# Mutating a minibinder against a Clostridioides single-stranded DNA-binding protein

The target is a single-stranded DNA-binding protein from Clostridioides.

Target sequence: MKEFGTNKIQLQGMLLDKFTFSHEITLQNNNEYIMDLDYKEIFYENRLSIKTGDKEDVINLLFNKKLISNLKKGNRVNINGQIRTTNKVVNGKNKLLVYVYVLDVKYTEEKTYLNIAELEGYLCCEKNYWNTPKTGASCNTKLRVYRYYEKADYIPIVLWGVNATTCNKFELNTKIKVSGRFISRQYKKDLGNGNLETNTSYELFVSSMQKLS

Starting minibinder: FNVNLDYDNPKLLMKLALDMFKVVRNIKDSDPELYKRLKDYIKEMLYLVMPGAPIDEEKFMKIMEKFIKDAEKLPEKYKKEMQEVFDQYNKENQ

Structure prediction before any mutation:
């Protein structure tokens, strides 16, 4: 069975926050027997600061409680994980939450930064293609990346230059492999009353792309 | 005991672990130390298959091997029921 795509990311940077509780998982379906098992997985959130030159990316992290022993705000860490998405309802609106599900974390004293991701999946959305004299070619779309249990993540990607022009020609559901940096971008959103809200979007900034069959 | 694990189907592996516990729970009062060991192996297997991460196949196999070794100490009635759990998993895994 080879319907699952590659989804891996390695990050090195600084933990920005005190760890906060996110949620817990119990096996509640059919579940009298599971209570006797004492099965529970507990998850915590944090953010990671990654700097590239003068730019800072702030990436959402999800940790199993087992991984965070002896880690705290201000620690520098090397992380291996997966880029994941979920929809949350906030004030009656669906919002796409994009985060890194942490598989492995190591404390480090290294002051260097690392941001390398590799995804394999299917083009699943209309492409927003731009080609202007000022900016050159760019293409914004999403990649459908399957997990186990046929669950999928819909990960925003941005392609540039030749990769953008090439990707723009691909049909929906074309399978591609991409690698690059996972970035955050802040923007201001007008709430419709003159007040501005600062929002963050997350996307893979693609440096290389390969069409797969 | 005869089971052919398929690490590409974590949902079915999770069902297997839960079905194994249904057998193990029957000895909670009669052999609490064996119960605890077998329960703890099952719990570790469940942690390895949850939630949608790649399975560490080497670690899962080692835990299953420990489970099988200790499951030989079950009363014959429950060893038969355990083999029936494995037989059902093997059938569904085709």
């Amino acid at each position: 069975m080879k319907e699952f795509g590659t989804n891996k990311i390695q990050l090195q940077g600084m933990l920005l926050d005190k760890f906060t509780f996110s949620h817990e998982i119990t096996l509640q379906n059919n579940n009298e027997y599971i209570m006797d098992l004492d099965y529970k997985e507990i998850f915590y959130e944090n953010r990671l600061s990654i700097k590239t030159g003068d730019k800072e990316d702030v990436i959402n992290l999800l940790f199993n409680k087992k991984l965070i022993s002896n880690l705290k705000k201000g620690n520098r860490v090397n992380i291996n994980g997966q880029i994941r998405t979920t929809n949350k309802v906030v004030n009656g609106k669906n919002k796409l939450l994009v985060y890194v599900y942490v598989l492995d974390v190591k404390y480090t004293e290294e002051k260097t930064y690392l941001n390398i991701a590799e995804l394999e999946g299917y083009l699943c959305c209309e492409k927003n293609y731009w080609n202007t004299p000022k900016t050159g070619a760019s293409c914004n779309t999403k990649l459908r990346v399957y997990r186990y249990y046929e669950k999928a993540d819909y990960i925003p990607i941005v392609l540039w230059g030749v990769n953008a022009t090439t990707c723009n020609k691909f049909e929906l559901n074309t399978k591609i492999k991409v690698s690059g940096r996972f970035i955050s971008r802040q923007y201001k959103k007008d709430l419709g009353n003159g007040n501005l809200e600062t929002n963050t979007s997350y996307e893979l900034f693609v440096s290389s792309m390969q069409k797969l069959s | 005991f005869n089971v052919n694990l398929d690490y590409d189907n974590p949902k079915l592996l999770m069902k297997l672990a839960l079905d194994m516990f249904k057998v193990v729970r029957n000895i909670k009062d009669s052999d609490p130390e064996l119960y605890k060991r077998l329960k703890d192996y099952i719990k570790e297997m469940l942690y390895l298959v949850m939630p949608g991460a790649p399975i560490d196949e080497e670690k899962f196999m080692k835990i299953m091997e420990k489970f099988i070794k200790d499951a030989e100490k079950l009363p014959e009635k429950y060893k038969k029921e355990m083999q029936e759990v494995f037989d059902q998993y093997n059938k569904e895994n085709q």

Every structure here is a prediction, and every verdict on binding is inferred from those structures, with nothing measured.

## L46→H

Can histidine stand in for the binder's L46, which lies in helix 2 against the target's Y39?

The mutation is predicted to be harmful, and L46 stays. The binder no longer has a reliable placement on the target. Histidine brings polar nitrogens to a spot where leucine offers only hydrocarbon, which probably suits the tyrosine ring less well.

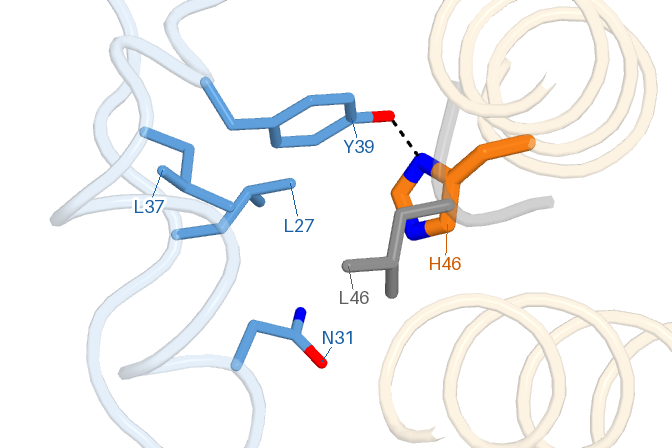
L46→H near the target's L27, L37 and Y39, with the old side chain gray, the new one orange and target residues blue. Throughout, dashed lines are the polar contacts of just the one model drawn; only those that persist from model to model count as bonds in the text.

## D8→H

The binder's D8 sits in a loop and only grazes the target's M1. What happens with histidine here?

This one is predicted to be harmless, but it gains nothing and is not kept. H8 brushes the target's F4 and Y148. Trading one glancing contact for another seems to matter little.

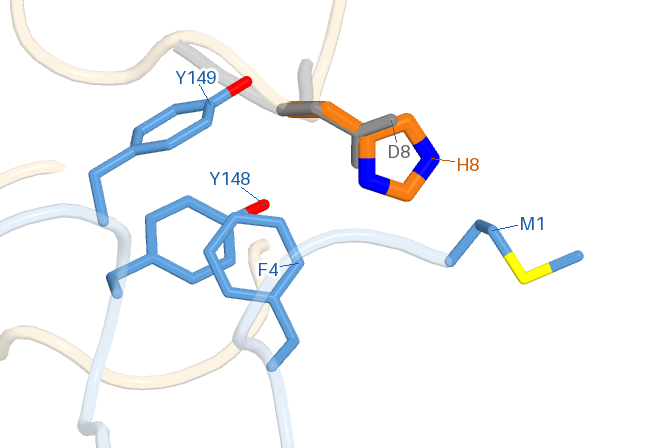
D8→H with the target's M1, F4, Y148 and Y149.

## Y47→I

In helix 2, the binder's Y47 rests against the target's Y39 and E41. How does isoleucine compare?

The swap is predicted to be harmful and is dropped. The modelled complex becomes too uncertain to read contacts from. Isoleucine is shorter, branches close to the backbone and has no polar tip, so it may be a poor match for a patch that includes a glutamate.

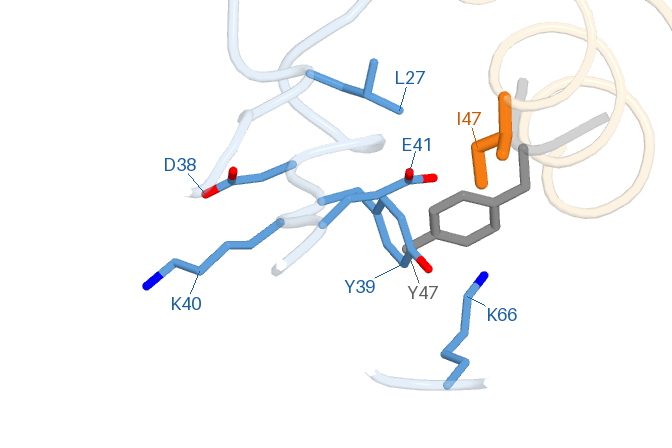
Y47→I beside target residues including Y39, E41 and K66.

## D40→K

The binder's D40, also in helix 2, makes no lasting contact with the target. What does reversing its charge do?

Lysine is predicted to be helpful, giving a new best design so far. K40 does not hold on to the target either, although the binder's A53 now meets the target's L103. The contacts leave the gain largely unexplained. One possibility is that positive charge is more welcome near the target's acidic D36, D38 and E41.

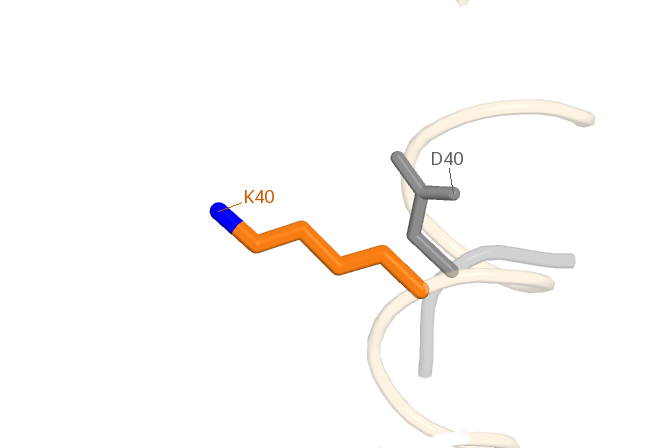
D40→K, with no target residue close enough to be drawn.

## R25→T, L46→Y and M50→V

The binder's R25, in helix 1, lies against the target's Y33. In helix 2, L46 touches the target's Y39, while M50 touches L27 and Y39 and makes a backbone hydrogen bond to Y149. What if all three change?

Together they are predicted to be very harmful, and none is kept. No dependable binding arrangement emerges. Threonine and valine shorten two side chains that reach the target, and tyrosine adds bulk at a third position. Any of these could be responsible.

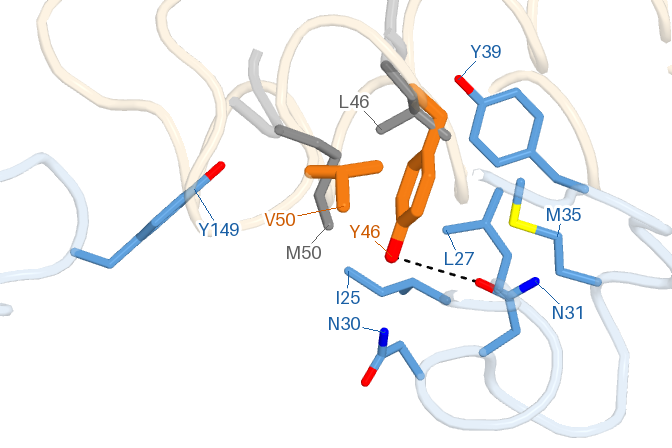
L46→Y and M50→V among target residues including L27, Y39 and Y149.

## F21→L

From helix 1, the binder's F21 contacts Y33, D36 and L37 on a target helix. How does leucine fare in its place?

It is predicted to be very harmful, so F21 remains. The binder loses its well-defined position. Leucine is still hydrophobic, which suggests that this spot also needs the size and flat face of the phenyl ring to span the three target residues.

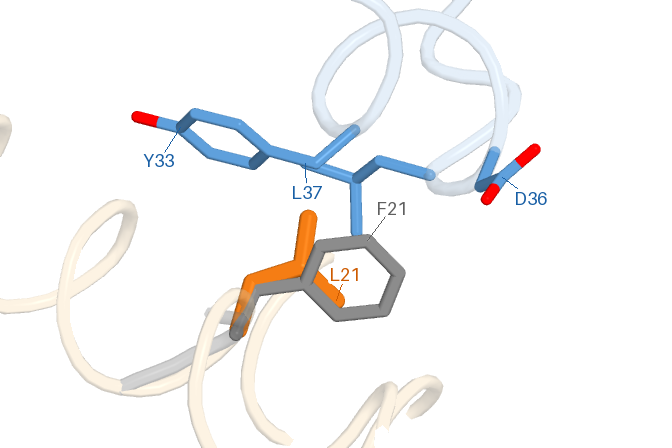
F21→L laid onto the earlier design's pose, with the target's Y33, D36 and L37.

## G52→N

The binder's G52, in the loop after helix 2, shares a backbone-to-backbone hydrogen bond with the target's Y148. What comes of giving it an asparagine side chain?

The change is predicted to be harmless, with no real advantage, and glycine stays. N52 lies against the target's R147 and Y149, hydrogen bonds to the backbone of Y148 and Y149, and uses its own backbone to bond with R84. These contacts may only make up for the original bond and glycine's flexibility. A longer list of contacts need not mean a better design.

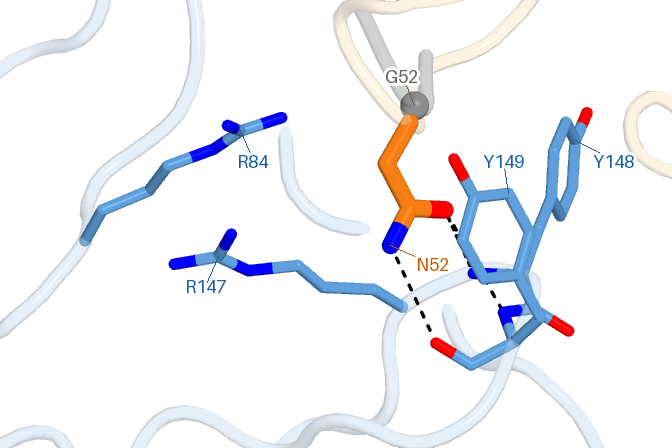
G52→N with the target's R84, R147, Y148 and Y149.

## K22→S, L46→I and I55→L

On the binder, K22 in helix 1 touches the target's Y33, L46 touches Y39, and the loop residue I55 touches Y148. What is the effect of one shortened side chain and two swaps between isomers?

The prediction is that the trio is very harmful, and it is discarded. Where the binder sits is now unclear. Serine gives up lysine's long hydrocarbon stem, and the other two mutations move a branch point. All three alter a contact with a tyrosine, and their effects cannot be separated.

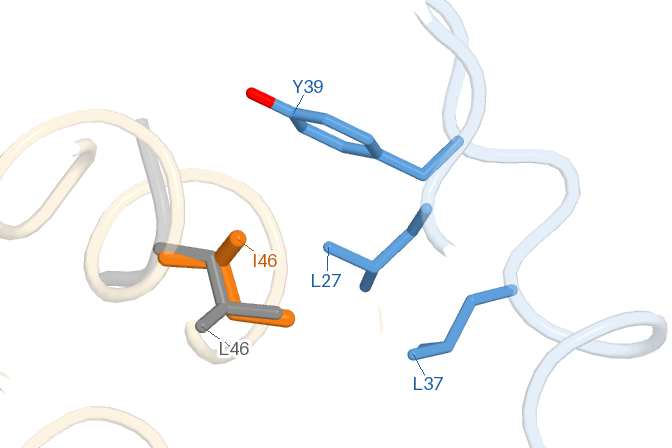
L46→I beside the target's L27, L37 and Y39.

## G52→W

What if the binder's G52, with its backbone bond to the target's Y148, becomes tryptophan?

Even this large side chain is predicted to be harmless, though it is no improvement and is not adopted. W52 only skims the target's R84, R147, Y148 and K151, and the binder's Y47 loses a hydrogen bond to the backbone of the target's K40. Position 52 appears to have spare room, but no pocket that rewards a big ring.

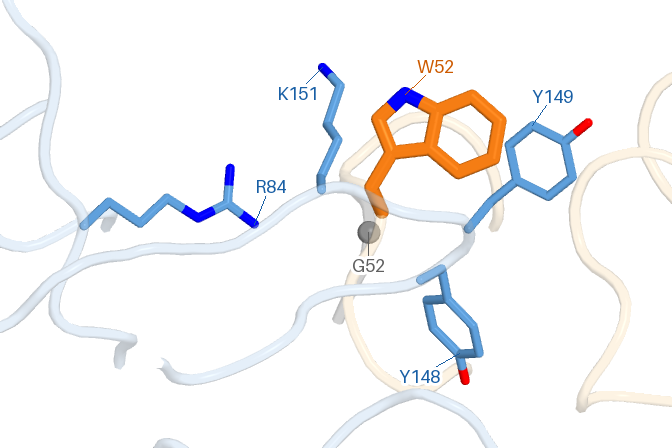
G52→W near the target's R84, Y148, Y149 and K151.

## F21→Y, G52→A and A53→P

The binder's F21 covers the target's Y33, D36 and L37, G52 bonds to the backbone of Y148, and A53 touches L103. How does the design respond to an added hydroxyl and a stiffer loop?

This combination is predicted to be harmful and is set aside. It yields no trustworthy picture of the interface. Since position 52 accepts larger residues, suspicion falls more on the hydroxyl at 21 or the proline at 53, but neither is tested alone.

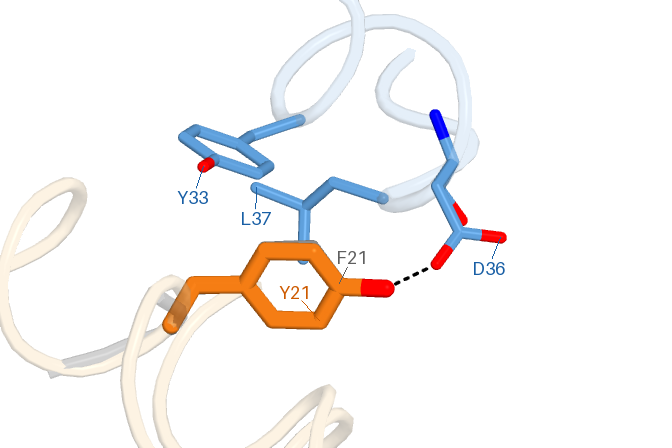
F21→Y with the target's Y33, D36 and L37.

## P51→R

At the end of helix 2, the binder's P51 leans on the target's Y101 and makes a backbone hydrogen bond to R84. What does arginine do here?

Arginine is predicted to be very helpful, and this becomes the best design so far. R51 keeps both interactions and also reaches the target's L103. Elsewhere, the binder's Y7 gains a backbone hydrogen bond to the target's Y148, and K43 meets Y39. The binder's Y47 gives up the target's Y39, K40 and K66 and picks up N64.

The long side chain probably covers more of the target's strand surface, and removing proline may let the end of the helix settle differently.

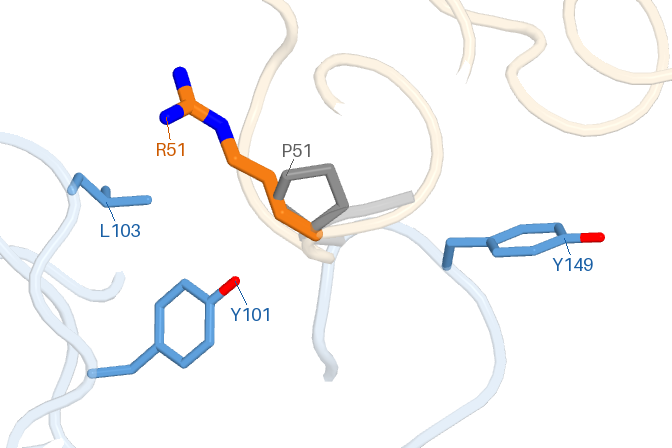
P51→R with the target's Y101, L103 and Y149.

## Y35→F

The binder's Y35, in helix 2, makes only faint contact with the target's D36. Does its hydroxyl matter?

Removing it is predicted to be harmless, and the best design so far is unchanged. F35 touches D36 just as lightly. The binder's K28 gains a salt bridge with that aspartate, but with no overall benefit, perhaps because exposed charge pairs compete with water.

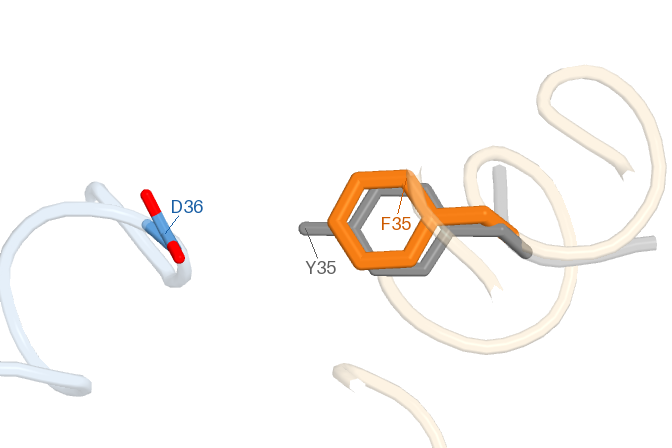
Y35→F next to the target's D36.

## K43→Q, Y47→Q and L74→M

The binder's K43, in helix 2, touches the target's L37 and Y39 and hydrogen bonds to the backbone of L37 and D38. Y47 now rests on the target's E41 and N64, while L74, in a binder loop, has no consistent target contact. What do two glutamines and a methionine bring?

As a set they are predicted to be helpful, and all three enter the best design so far. Q43 keeps the backbone bonds and the L37 contact. Q47 lies against the target's Y39 and E41 and hydrogen bonds to E41. M74 stays out of the interface. The binder's K39 also gains a salt bridge with the target's D38, and L46 reaches L37, while K11 slips away from Y149.

Glutamine at 47 offers the reach and polar tip that isoleucine lacks. That is a plausible contribution, but the credit belongs to the group.

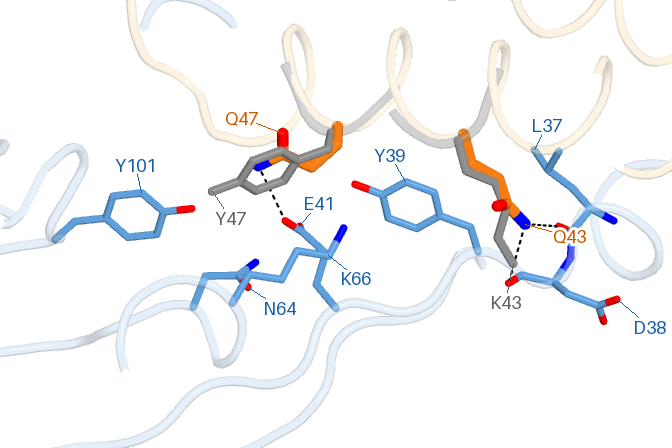
Y47→Q and K43→Q among target residues including L37, D38, Y39 and E41.

## E44→D

The binder's E44 is in helix 2, with no persistent hold on the target. What if it is one carbon shorter?

Aspartate is predicted to be harmless and is not carried forward. D44 likewise forms no stable contact, and the charge is the same, so the interface probably has little to respond to.

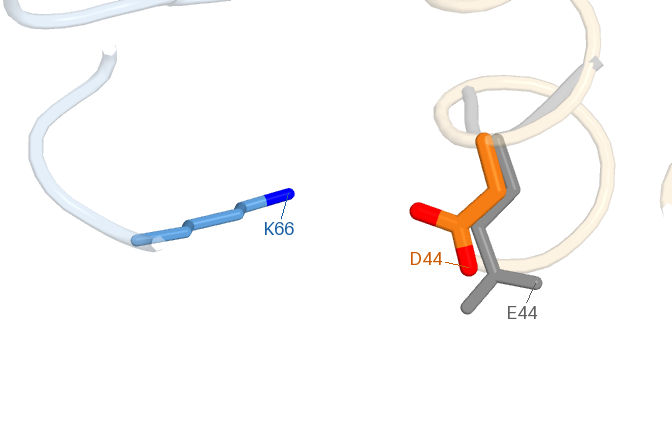
E44→D with the target's K66.

## K11→R, R51→L and A53→D

The binder's K11, in helix 1, just reaches the target's Y149. R51 contacts Y101 and L103 and bonds through its backbone to R84, and A53 touches L103. How does changing all three play out?

The result is predicted to be very harmful, and the mutations are dropped. R11 has no regular partner. L51 shifts to the target's E41 and F43, without the R84 bond. D53 lies against the target's R147 and Y148, with hydrogen bonds involving Q82 and Y148. The binder also loses Y7's bond to Y148, M14's contact with Y149 and K39's contact with D38.

The end of helix 2 seems to have moved off Y101 and L103, and the new contacts apparently fail to compensate. No single mutation can be blamed.

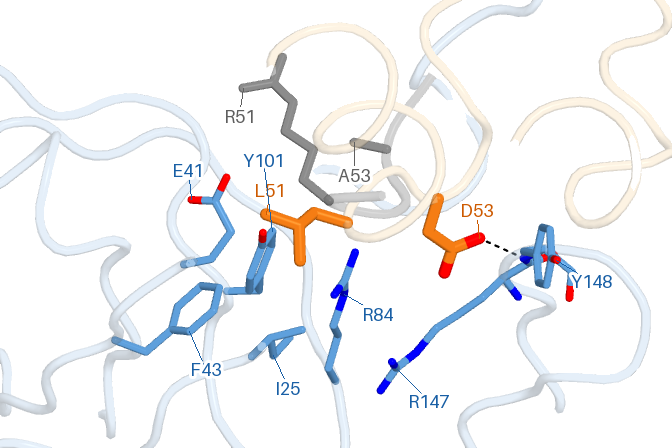
A53→D and R51→L among target residues including E41, F43, R84, Y101 and Y148.

## P54→F

In the loop after helix 2, the binder's P54 sits against the target's F4. What about a phenylalanine facing that phenylalanine?

This is predicted to be very harmful, so proline stays. The binder finds no convincing position on the target. Proline may hold the loop in shape for its neighbours' contacts, or the larger ring may simply not fit.

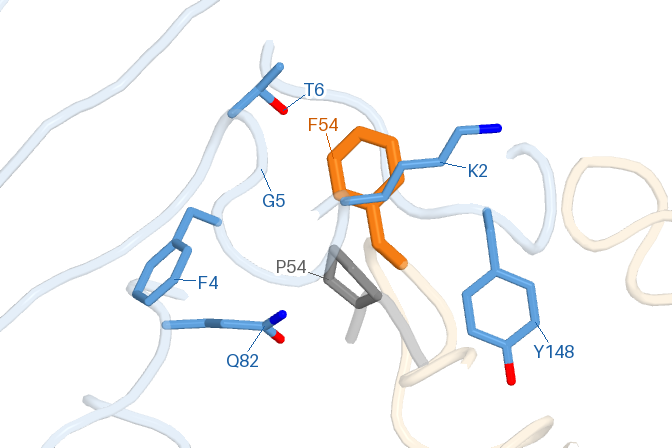
P54→F near target residues including F4, Q82 and Y148.

## What this target wants from a binder

The best design overall carries D40→K, K43→Q, Y47→Q, P51→R and L74→M. It is predicted to be far better than the start, and its interface is modelled with confidence.

Final sequence: FNVNLDYDNPKLLMKLALDMFKVVRNIKDSDPELYKRLKKYIQEMLQLVMRGAPIDEEKFMKIMEKFIKDAEKMPEKYKKEMQEVFDQYNKENQ

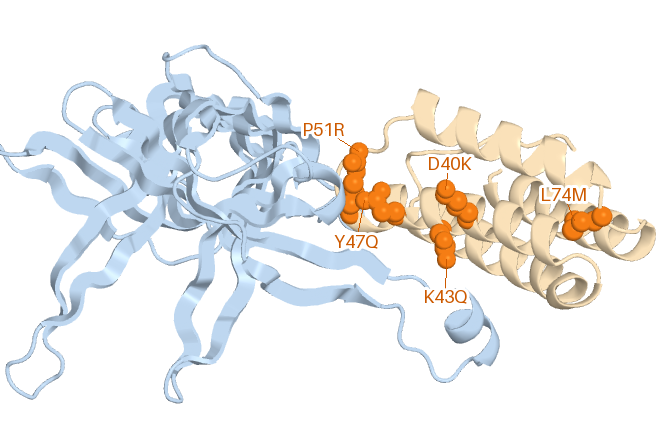
The final complex, with the target pale blue, the binder pale orange and the side chains that differ from the start as orange spheres.

The predictions favor hydrophobic cover for the target's 33–39 stretch. The binder's L18 meets I34, F21 spans Y33, D36 and L37, and L46 and M50 lie against Y39, while the long stems of K22 and R25 flank Y33. Phenylalanine at 21 and leucine at 46 look worth keeping, since every design that replaces either does worse.

Around that patch, they favor long polar side chains. The binder's R25 and K39 pair with the target's D36 and D38, Q43 bonds to the target's backbone, and Q47 bonds to E41. Lysine is preferred to aspartate at binder position 40, even without direct contact.

Further along, they favor arginine at 51, reaching the target's Y101 and L103 while its backbone bonds to R84. The following loop sets A53 against L103 and P54 against F4. The target's Y148 and Y149 are held by the binder's Y7, P10, M14, V49, M50, G52 and I55.

Binder positions 8, 35, 44 and 52 accept the single mutations tried but gain nothing from them. The predictions argue against leucine at 21, histidine at 46, isoleucine at 47 and phenylalanine at 54 and, less certainly, against changes that pull position 51 away from the target's Y101 and L103.